# Fitting a nanobody to the helices of a YpoC-like domain

A tyrosine sits on a helix among alanines, leucines and a phenylalanine, with a glutamate two turns farther along. This patch belongs to our target, a YpoC-like domain-containing protein from Bacillaceae, and the binder is a nanobody of 113 residues.

The target sequence: MSRFHTDLFQAWKKKSPEIGLLFREKKYQQAVSPMQSNLKQFKQALALLNGTDESVLDVNTLKHKPINVVERMLYIEENLSQYHAFIQLQALYEELEKLYAKVAILEAYQE

The starting nanobody: QVQLQESGGGLVQAGGSLRLSCAASGNIFSLFRMGWYRQAPGKEREFVAAIYGNIYTVYADSVKGRFTISRDNAKNTVYLQMNSLKPEDTAVYYCASPGRSYWGQGTQVTVSS

Backbone model:
């Protein structure tokens, strides 16, 4: 049994430059799969932050979420091969990490 | 309904290691967010570490670098690997859900100098 775990945000920080390179080299179709996979992982992480599972995720009811996250996720999902969608995905990951740090402290020390 | 059972506590000499386990039963999704707390006699309980699925971990400053929280998804068990133990780590260790709605019964860790 492995005790090693890599948290999502560390994995994203290693992966996002690889996706950026695909766009810089104009390999737009090759970016689709990693963009889609990382958007799915973002949705899973957003659900977990709010104590729900992605399969029953109702984003409009979430207590802790990035501003306009519904519209932003839809844009990315519809534009997986677009550089601006990659920039938007990077912003969402950064915002979610900050939310995790905030919520983890609140839950760690709440009375 | 969720029940939490800690195990793995004991007596260990300073510098030693222990691995605590928190086995959970009940709704597995409510258990993806779990943490460890500890309480020494006559002191308030304090936060030790928390894990959010395989997504995020957080540690109290006093244990950072010495303790590692982890999760075995197949066994619905959360672990706390405690290395370089100090007498100041002596406490009853509890696993708990975020918001502390569910608590285990605790397991004693005693670190002799």
């Amino acid at each position: 049994m492995s005790r090693f775990h890599t948290d999502l945000f560390q994995a994203w920080k290693k992966k996002s430059p690889e996706i950026g390179l695909l766009f810089r080299e104009k390999k737009y179709q090759q970016a689709v799969s990693p963009m889609q996979s990382n958007l799915k992982q973002f949705k899973q992480a957003l659900a977990l932050l709010n104590g729900t599972d992605e399969s029953v995720l109702d984003v409009n009811t979430l207590k802790h979420k990035p501003i306009n996250v519904v519209e932003r996720m839809l844009y990315i999902e519809e534009n997986l091969s677009q550089y601006h969608a990659f920039i938007q995905l990077q912003a969402l990951y950064e915002e979610l990490e900050k939310l995790y740090a905030k919520v983890a402290i609140l839950e760690a020390y709440q009375e | 309904q969720v029940q939490l059972q800690e195990s793995g506590g004991g007596l260990v000499q300073a510098g030693g290691s222990l691995r605590l386990s928190c086995a959970a039963s009940g709704n597995i999704f409510s258990l993806f967010r779990m943490g460890w707390y500890r309480q020494a006699p006559g002191k308030e309980r304090e936060f030790v570490a928390a894990i959010y699925g395989n997504i995020y971990t957080v540690y109290a400053d006093s244990v950072k670098g010495r303790f590692t929280i982890s999760r075995d998804n197949a066994k619905n068990t959360v672990y706390l690997q405690m290395n370089s133990l100090k007498p100041e780590d002596t406490a009853v260790y509890y696993c708990a859900s975020p918001g502390r709605s569910y608590w285990g019964q605790g397991t004693q860790v005693t670190v002799s100098s």

Residues are numbered sequentially along each chain, not by an antibody scheme. All structures and binding outcomes here are computed estimates, and none has been measured. Each step applies a few changes to the working design, the best one so far, and is compared with it.

## CDR2 and its neighboring loops

We begin with I55V and Y56N in CDR2. Ile55 shares a backbone hydrogen bond with the target's Leu8 and rests against Leu8, Phe9, Ala45, Leu48 and Tyr100, while Tyr56 covers the target's Phe9, Tyr100, Ala101 and Ala104. Can the pair be regarded as beneficial for engaging the target?

No, it is predicted to be highly detrimental, and no reliable pose emerges. A small, polar asparagine is probably a poor substitute for a ring on this greasy surface, though the two changes are not separated.

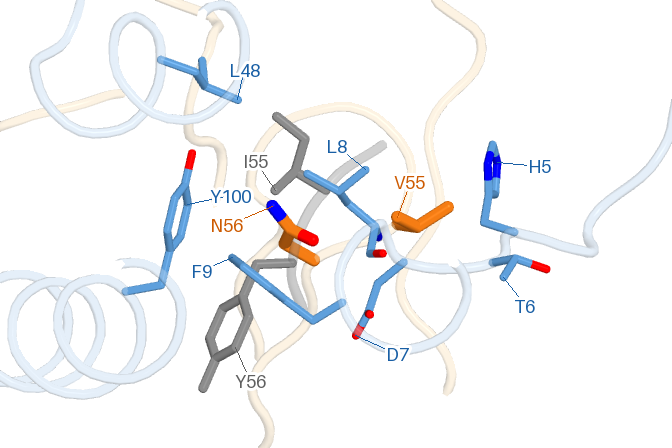
I55V and Y56N laid onto the earlier pose near the target's Leu8, Phe9 and Tyr100, with old side chains gray, new ones orange and target residues blue. These views use one predicted model apiece and draw its polar contacts as dashes; only those that persist from model to model count as bonds in the text.

Next come F29L in CDR1 and R100N in CDR3. Phe29 only grazes the target's Asp53, and the binder's Arg100 hydrogen-bonds to the backbone of the target's Gln110. Do they confer improved recognition?

No, predicted recognition worsens sharply, and the docking becomes uncertain. Asparagine may be too short to reach the target's tail, but such sparse contacts hardly explain so large a loss.

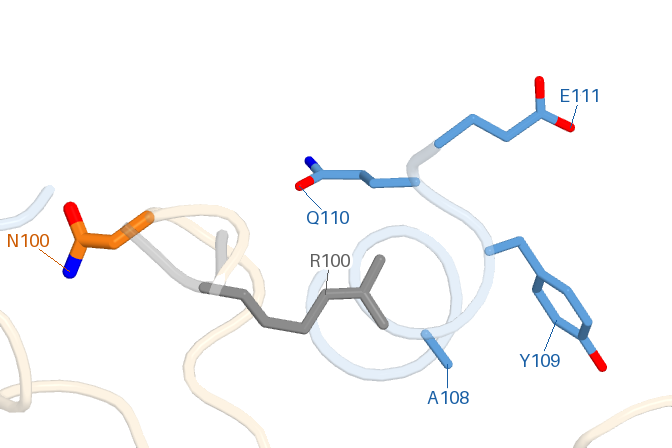
R100N beside the target's Ala108, Tyr109, Gln110 and Glu111.

F29G and R100G strip those same side chains away, and Y52N joins them. In CDR2, Tyr52 lies against the target's Tyr100 and Ala104 and hydrogen-bonds to Glu107. Should I prioritize this trio when choosing binders to make?

No, expected binding falls steeply, with no dependable pose. Losing the ring at 52 is a plausible cause, although two new glycines could also loosen the loops.

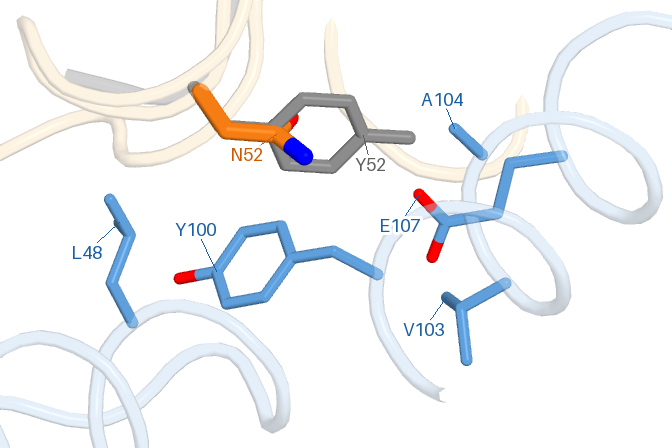
Y52N laid onto the earlier pose, by the target's Tyr100, Ala104 and Glu107.

T57R replaces a CDR2 threonine that brushes the target's Asp7, and R100N again replaces the arginine bonded to the target's Gln110. Can these count as beneficial?

No, they are predicted to be detrimental. An arginine near an aspartate sounds attractive, but the model settles on no trustworthy pose that would show a salt bridge. Either change could be responsible.

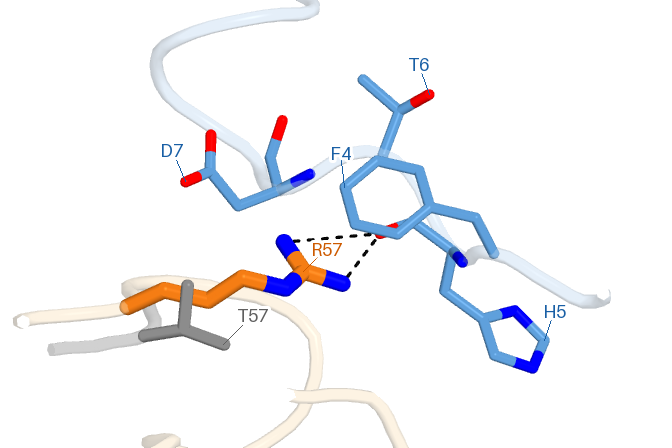
T57R next to the target's Phe4, His5, Thr6 and Asp7.

## The hydrophobic patch around the target's Tyr100

Still on the starting design, F29V shrinks the residue skimming the target's Asp53, and I55Y enlarges the one nestled among the target's Leu8, Phe9, Ala45, Leu48 and Tyr100. Does this improve recognition?

No, predicted recognition is about the same, so the working design stays. Val29 makes no lasting contact. Tyr55 keeps the backbone bond and the packing on Leu8, Ala45 and Leu48, but trades Phe9 and Tyr100 for the target's Gln44. The ring seems to find room by pointing elsewhere.

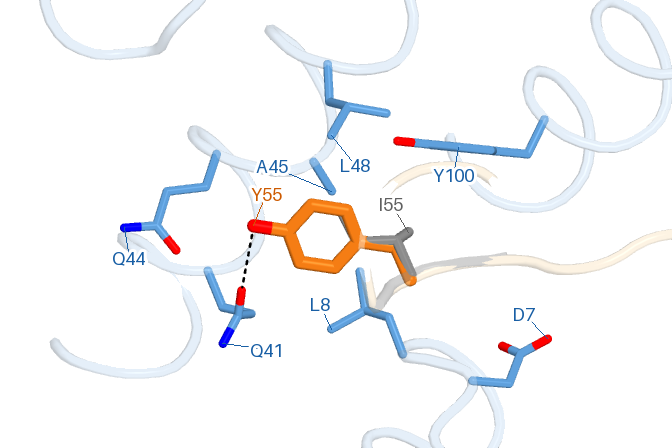
I55Y among the target's Leu8, Gln44, Ala45 and Leu48.

Y52I and Y56F alter both CDR2 tyrosines, the first bonded to the target's Glu107, the second spread over Phe9 and Ala101, and both touching Tyr100 and Ala104. Should I prioritize this pair?

No, predicted binding drops a long way, and no convincing complex forms. Phe56 gives up only a hydroxyl, whereas Ile52 gives up both ring and hydrogen bond, making it the likelier culprit.

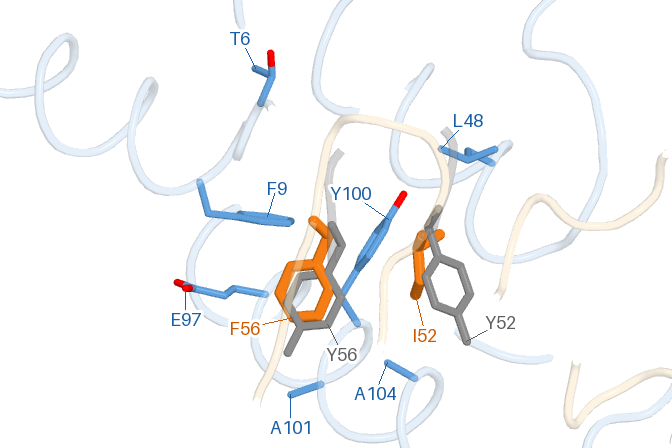
Y52I and Y56F near the target's Phe9, Tyr100, Ala101 and Ala104.

Y52M offers a flexible chain where the tyrosine meets the target's Tyr100, Ala104 and Glu107, and T57K replaces the threonine just touching the target's Asp7. Can they be regarded as beneficial?

No, they are computed to be strongly detrimental, again without a credible pose. Hydrophobicity alone may not be enough at 52, though the lysine could share the blame.

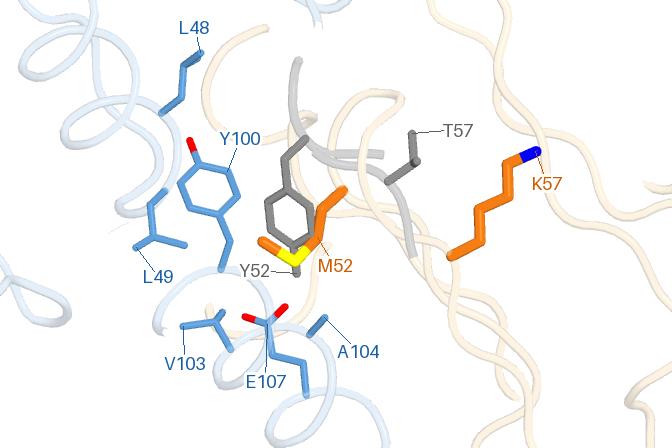
The Y52M and T57K variant, shown at the target's Leu48, Tyr100, Ala104 and Glu107.

## Along the helix and out to the target's Asp7

V58L lengthens a CDR2 residue resting on the target's Ala104, and P98G removes a CDR3 proline that leans on the target's Glu107. Do they confer improved recognition?

Yes, predicted recognition improves greatly, and this becomes the working design. Leu58 reaches the target's Ile105 as well as Ala104, while Gly98 has no stable contact. The binder's Phe32 now meets Tyr100, Arg33 packs against Glu107, and Asn54 gains a backbone bond to Leu8. Arg33 loses its bond to the target's Leu49, and Ile55 leaves Leu48. Leucine's reach and a more pliable CDR3 could both contribute.

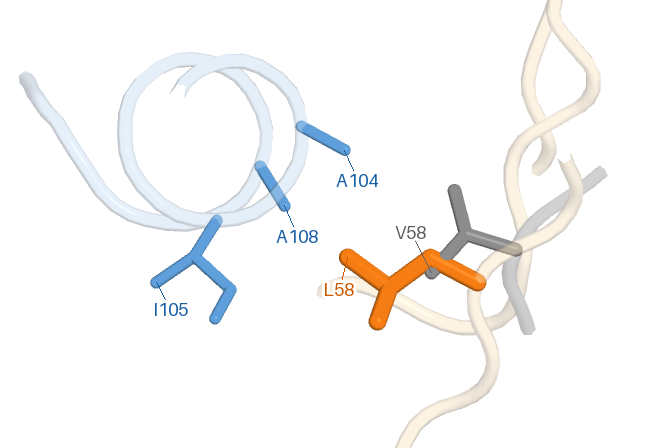
V58L against the target's Ala104, Ile105 and Ala108.

F32N replaces a CDR1 ring lying on the target's Leu48 and Tyr100. R100Q replaces the arginine, now bonded to the backbone of the target's Ala108 and Gln110. Should I prioritize them?

There is no particular reason to, since expected binding is essentially unchanged, and neither is carried forward. Asn32 keeps only Leu48, while Gln100 adds a bond to the Glu107 backbone and packs on Gln110. The binder's Tyr37 and Tyr52 gain packing, but Asn54 loses its bond to Leu8. Gains and losses may cancel.

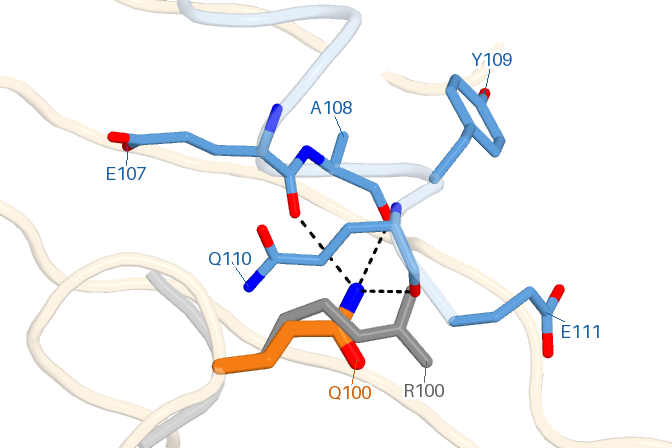
R100Q alongside the target's Glu107, Ala108 and Gln110.

F32N returns with I51K and I55V. Phe32 touches the target's Leu48 and Tyr100, Ile51 has no regular partner, and Ile55 sits on the target's Leu8, Phe9, Ala45 and Tyr100. Can this set be regarded as beneficial?

Yes, it is predicted to be beneficial, and all three enter the working design. Lys51 forms a salt bridge with the target's Asp7, which the binder's Thr57 now hydrogen-bonds too. Val55 keeps isoleucine's packing and adds Leu48, which Asn32 also touches. The binder's Arg100 swaps its Ala108 bond for one to Glu107, while Phe29 and Arg33 shed some packing. Anchoring Asp7 is an appealing explanation, though it is not isolated. Valine's fit here also casts suspicion on Y56N in the first step.

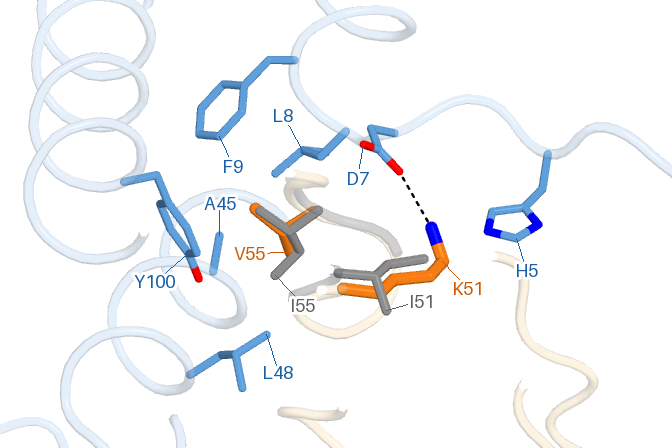
I55V and I51K near the target's Asp7, Leu8, Phe9 and Leu48.

## Around the target's Glu107

Y52F removes the hydroxyl from the tyrosine that packs on the target's Tyr100, Ala104 and Glu107 and hydrogen-bonds to the last. N54K replaces a residue bonded through its backbone to the target's Leu8. Does recognition improve?

No, it worsens in the prediction. Phe52 retains the packing and Lys54 retains the backbone bond. The visible loss is the hydrogen bond to Glu107, which may account for the decline, unless the lysine carries a cost of its own.

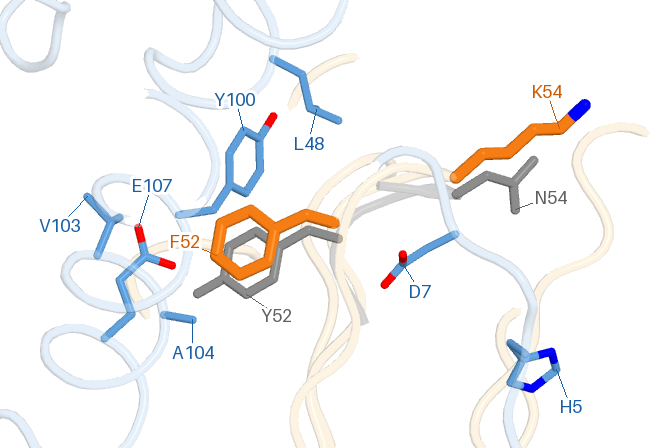
Y52F and N54K with the target's Asp7, Tyr100, Ala104 and Glu107.

G53P and G99K fill out two glycines, one in CDR2 skimming the target's Leu48 and one in CDR3 grazing the target's Glu107. Should I prioritize them?

No, modelled binding falls heavily. Pro53 makes a backbone bond to the target's His5 and Lys99 forms a salt bridge with Glu107, but the nanobody shifts, and its Arg100 loses the backbone bonds to Glu107 and Gln110. The new contacts apparently cannot repay that disturbance.

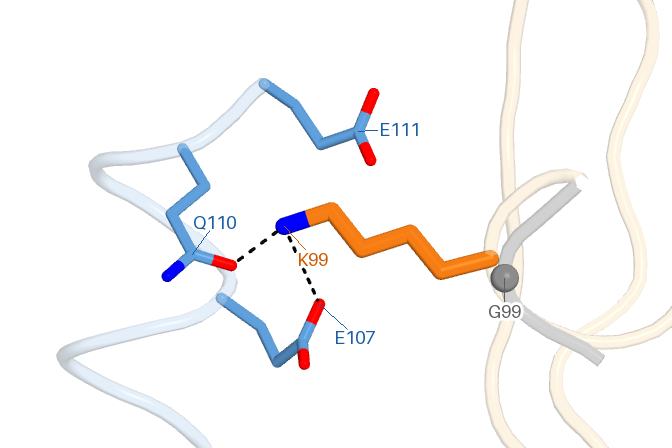
G99K by the target's Glu107, Gln110 and Glu111, with the old binder laid onto the new pose.

N32T changes the asparagine on the target's Leu48, and G99Y puts a ring on the glycine at the edge of the target's Glu107. Can these be considered beneficial?

No, the prediction marks them as detrimental. Thr32 still touches Leu48 and Tyr99 packs on Glu107, so the contacts leave the loss unexplained. Position 99 may need glycine's backbone freedom.

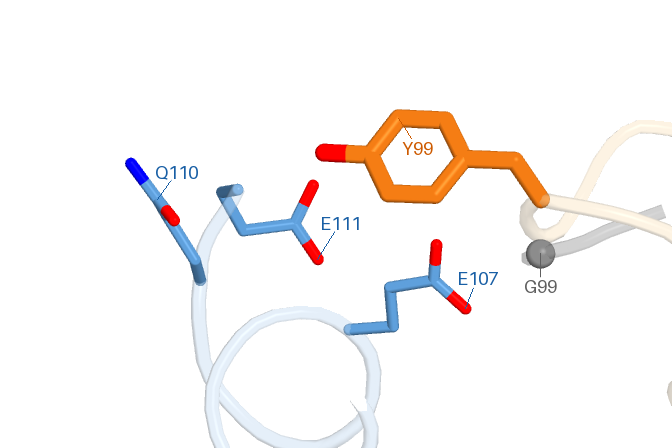
G99Y near the target's Glu107, Gln110 and Glu111.

Now take R33S, K51S and Y52V. Arg33 and Lys51 form salt bridges with the target's Glu107 and Asp7 respectively, and Tyr52 spans the target's Tyr100, Ala104 and Glu107. Do smaller side chains confer improved recognition?

No, predicted recognition is far poorer, and the binder cannot be placed with confidence. Both charge pairs and a central ring go at once, probably too much for the remaining interface to bear.

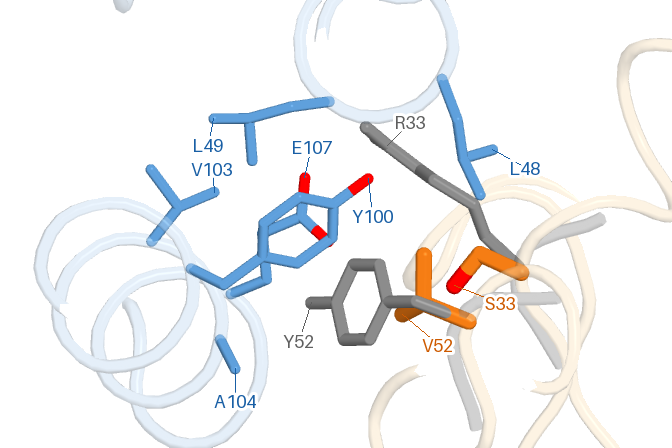
Y52V and R33S laid onto the earlier pose, facing the target's Tyr100, Ala104 and Glu107.

## The CDR2 face and the target's tail

Y52I comes with two reversions, V55I and L58V. On the target, Tyr52 covers Tyr100, Ala104 and Glu107, Val55 fills the hollow by Leu8, Phe9 and Leu48, and Leu58 touches Ala104 and Ile105. Should I prioritize this combination?

No, expected binding plunges and no firm pose remains. Ile55 and Val58 both docked in the starting design, which points toward the missing ring at 52.

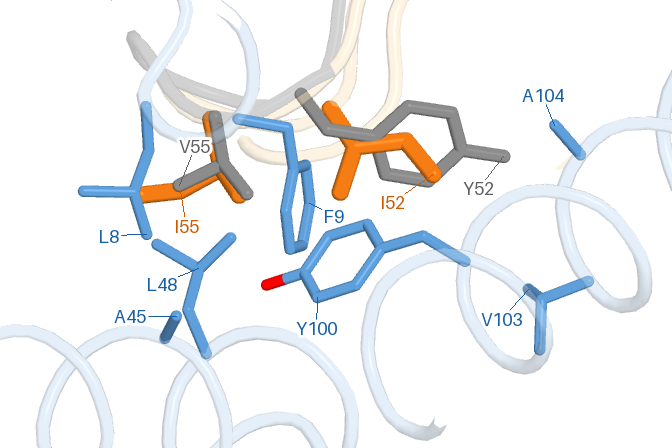
V55I and Y52I among the target's Leu8, Phe9, Leu48 and Tyr100.

K51I, Y52F and L58I act on the lysine paired with the target's Asp7, the tyrosine bonded to its Glu107 and the leucine on its Ala104 and Ile105. Can they be regarded as beneficial?

No, they are predicted to do substantial harm. Ile51 loses the salt bridge, Phe52 packs without a hydrogen bond, and Ile58 reaches only Ala104. The binder's Asn54 and Thr57 also release Leu8 and Asp7, suggesting that Lys51 helps hold that target loop close.

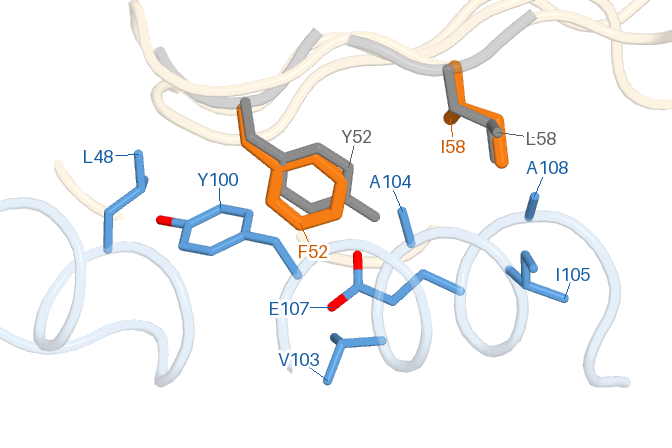
Y52F and L58I along the target's Tyr100, Ala104, Ile105 and Glu107.

K51Q neutralizes the partner of the target's Asp7. With it, V55L enlarges the valine among the target's Leu8, Phe9, Ala45, Leu48 and Tyr100, and L58Y enlarges the leucine on Ala104 and Ile105. Does this improve recognition?

No, computed recognition is much worse. Gln51 finds no steady partner, and Leu55 takes over the backbone bond to Leu8 from Asn54 but packs only on Ala45 and Leu48. Tyr58 adds the target's Ala108, yet the binder's Tyr56 comes off Ala101 and Ala104. Extra bulk may be prying CDR2 away just as its salt bridge disappears.

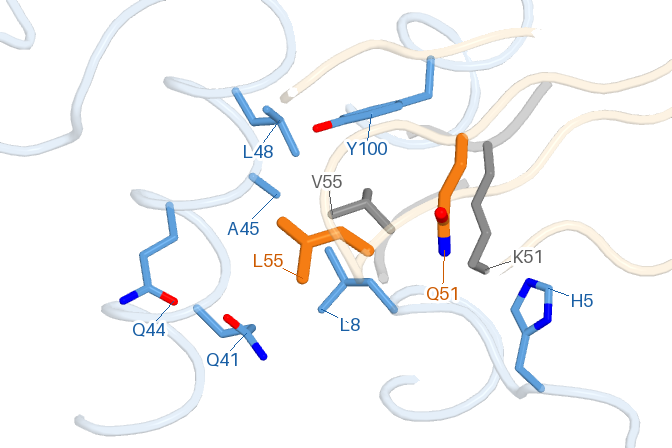
V55L and K51Q near the target's Leu8, Ala45 and Leu48.

Y52W enlarges the ring on the target's Tyr100, Ala104 and Glu107. R100Q replaces the arginine, which here bonds to the backbone of the target's Glu107 and Gln110 and pairs with Glu111. Should I prioritize these two?

Yes, predicted binding rises, and the working design takes both. Trp52 gives up the Glu107 hydrogen bond but keeps the packing and extends it to the target's Leu48, Leu49 and Val103. Gln100 trades the salt bridge for a backbone bond to Ala108. The framework's Tyr37 also bonds to Ala108, and its Ser70 meets the target's Phe4. Since R100Q made no net difference alongside F32N, the broad indole is the likelier contributor.

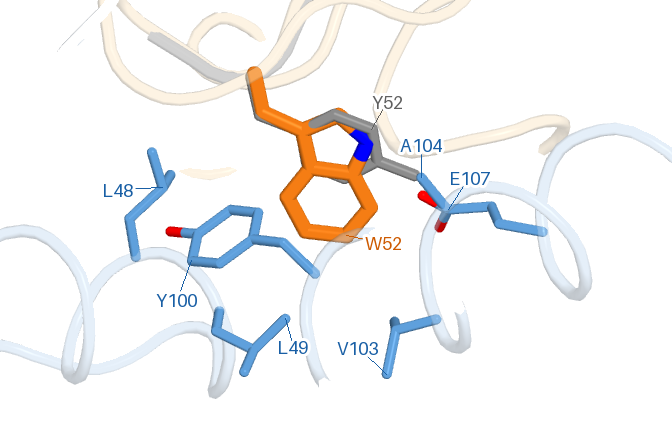
Y52W amid the target's Leu48, Leu49, Tyr100, Val103, Ala104 and Glu107.

W52F trims the ring that stretches from the target's Leu48 and Leu49 to its Tyr100 helix, and Q100R replaces the glutamine bonded to the target's Glu107, Ala108 and Gln110. Can this be regarded as beneficial?

No, it is predicted to be detrimental, so neither change stays. Phe52 loses Leu48, Leu49 and Val103, and Arg100 misses the Ala108 bond. The new Tyr37 and Ser70 contacts vanish, although Phe29 and Arg33 pick up some packing. Phenylalanine seems to offer neither tryptophan's breadth nor tyrosine's hydrogen bond.

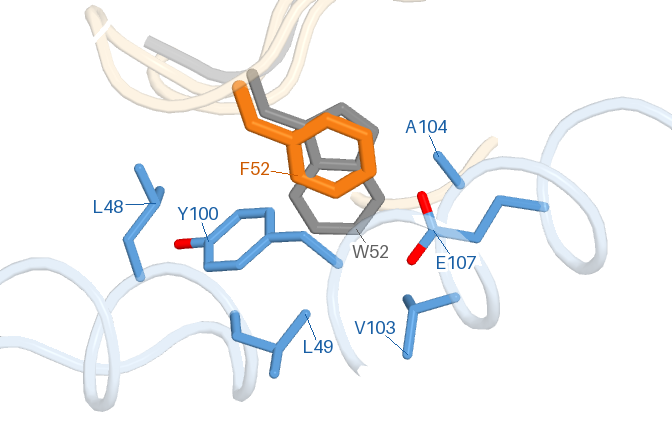
W52F beside the target's Leu48, Leu49, Tyr100, Val103 and Ala104.

## What this target wants from a binder

The best design overall carries F32N, I51K, Y52W, I55V, V58L, P98G and R100Q. It has a confidently modelled interface and is predicted to bind far better than the start.

Its sequence: QVQLQESGGGLVQAGGSLRLSCAASGNIFSLNRMGWYRQAPGKEREFVAAKWGNVYTLYADSVKGRFTISRDNAKNTVYLQMNSLKPEDTAVYYCASGGQSYWGQGTQVTVSS

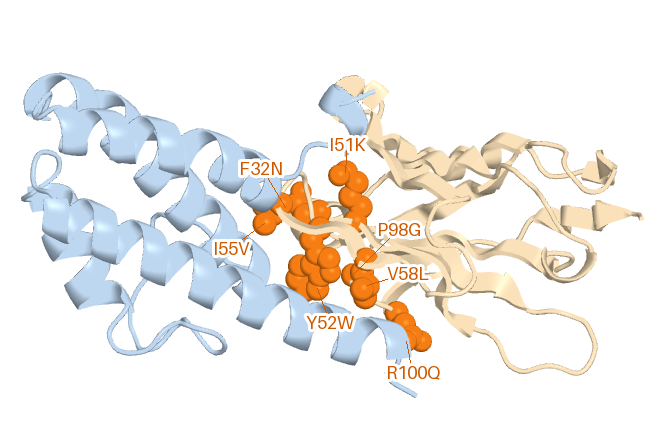
The final complex, with the target pale blue, the binder pale orange and the side chains that differ from the start as orange spheres.

The predictions favor a hydrophobic CDR2 face. Binder position 52 suits a large aromatic, preferably tryptophan, spanning the target's Leu48, Leu49, Tyr100 and Ala104. Beside it, the binder's Val55 fits against Leu8 and Phe9, Tyr56 covers Ala101 and Ala104, and Leu58 reaches Ile105. The framework's Tyr37 and Phe47 extend this face over the target's Ala108, with Phe47 also on Tyr109.

Around that core, the models favor positive side chains at binder positions 51 and 33, opposite the target's Asp7 and Glu107. The binder's Asn54 and Thr57 hydrogen-bond to the target's Leu8 and Asp7, and Gln100 holds the backbone near the target's C-terminus.

The predictions argue against nonaromatic residues or phenylalanine at binder position 52, losing Lys51 or Tyr56, long positive side chains at 57, and replacing the glycines at 53 and 99. Every step combines changes, so these preferences are inferences from recurring patterns.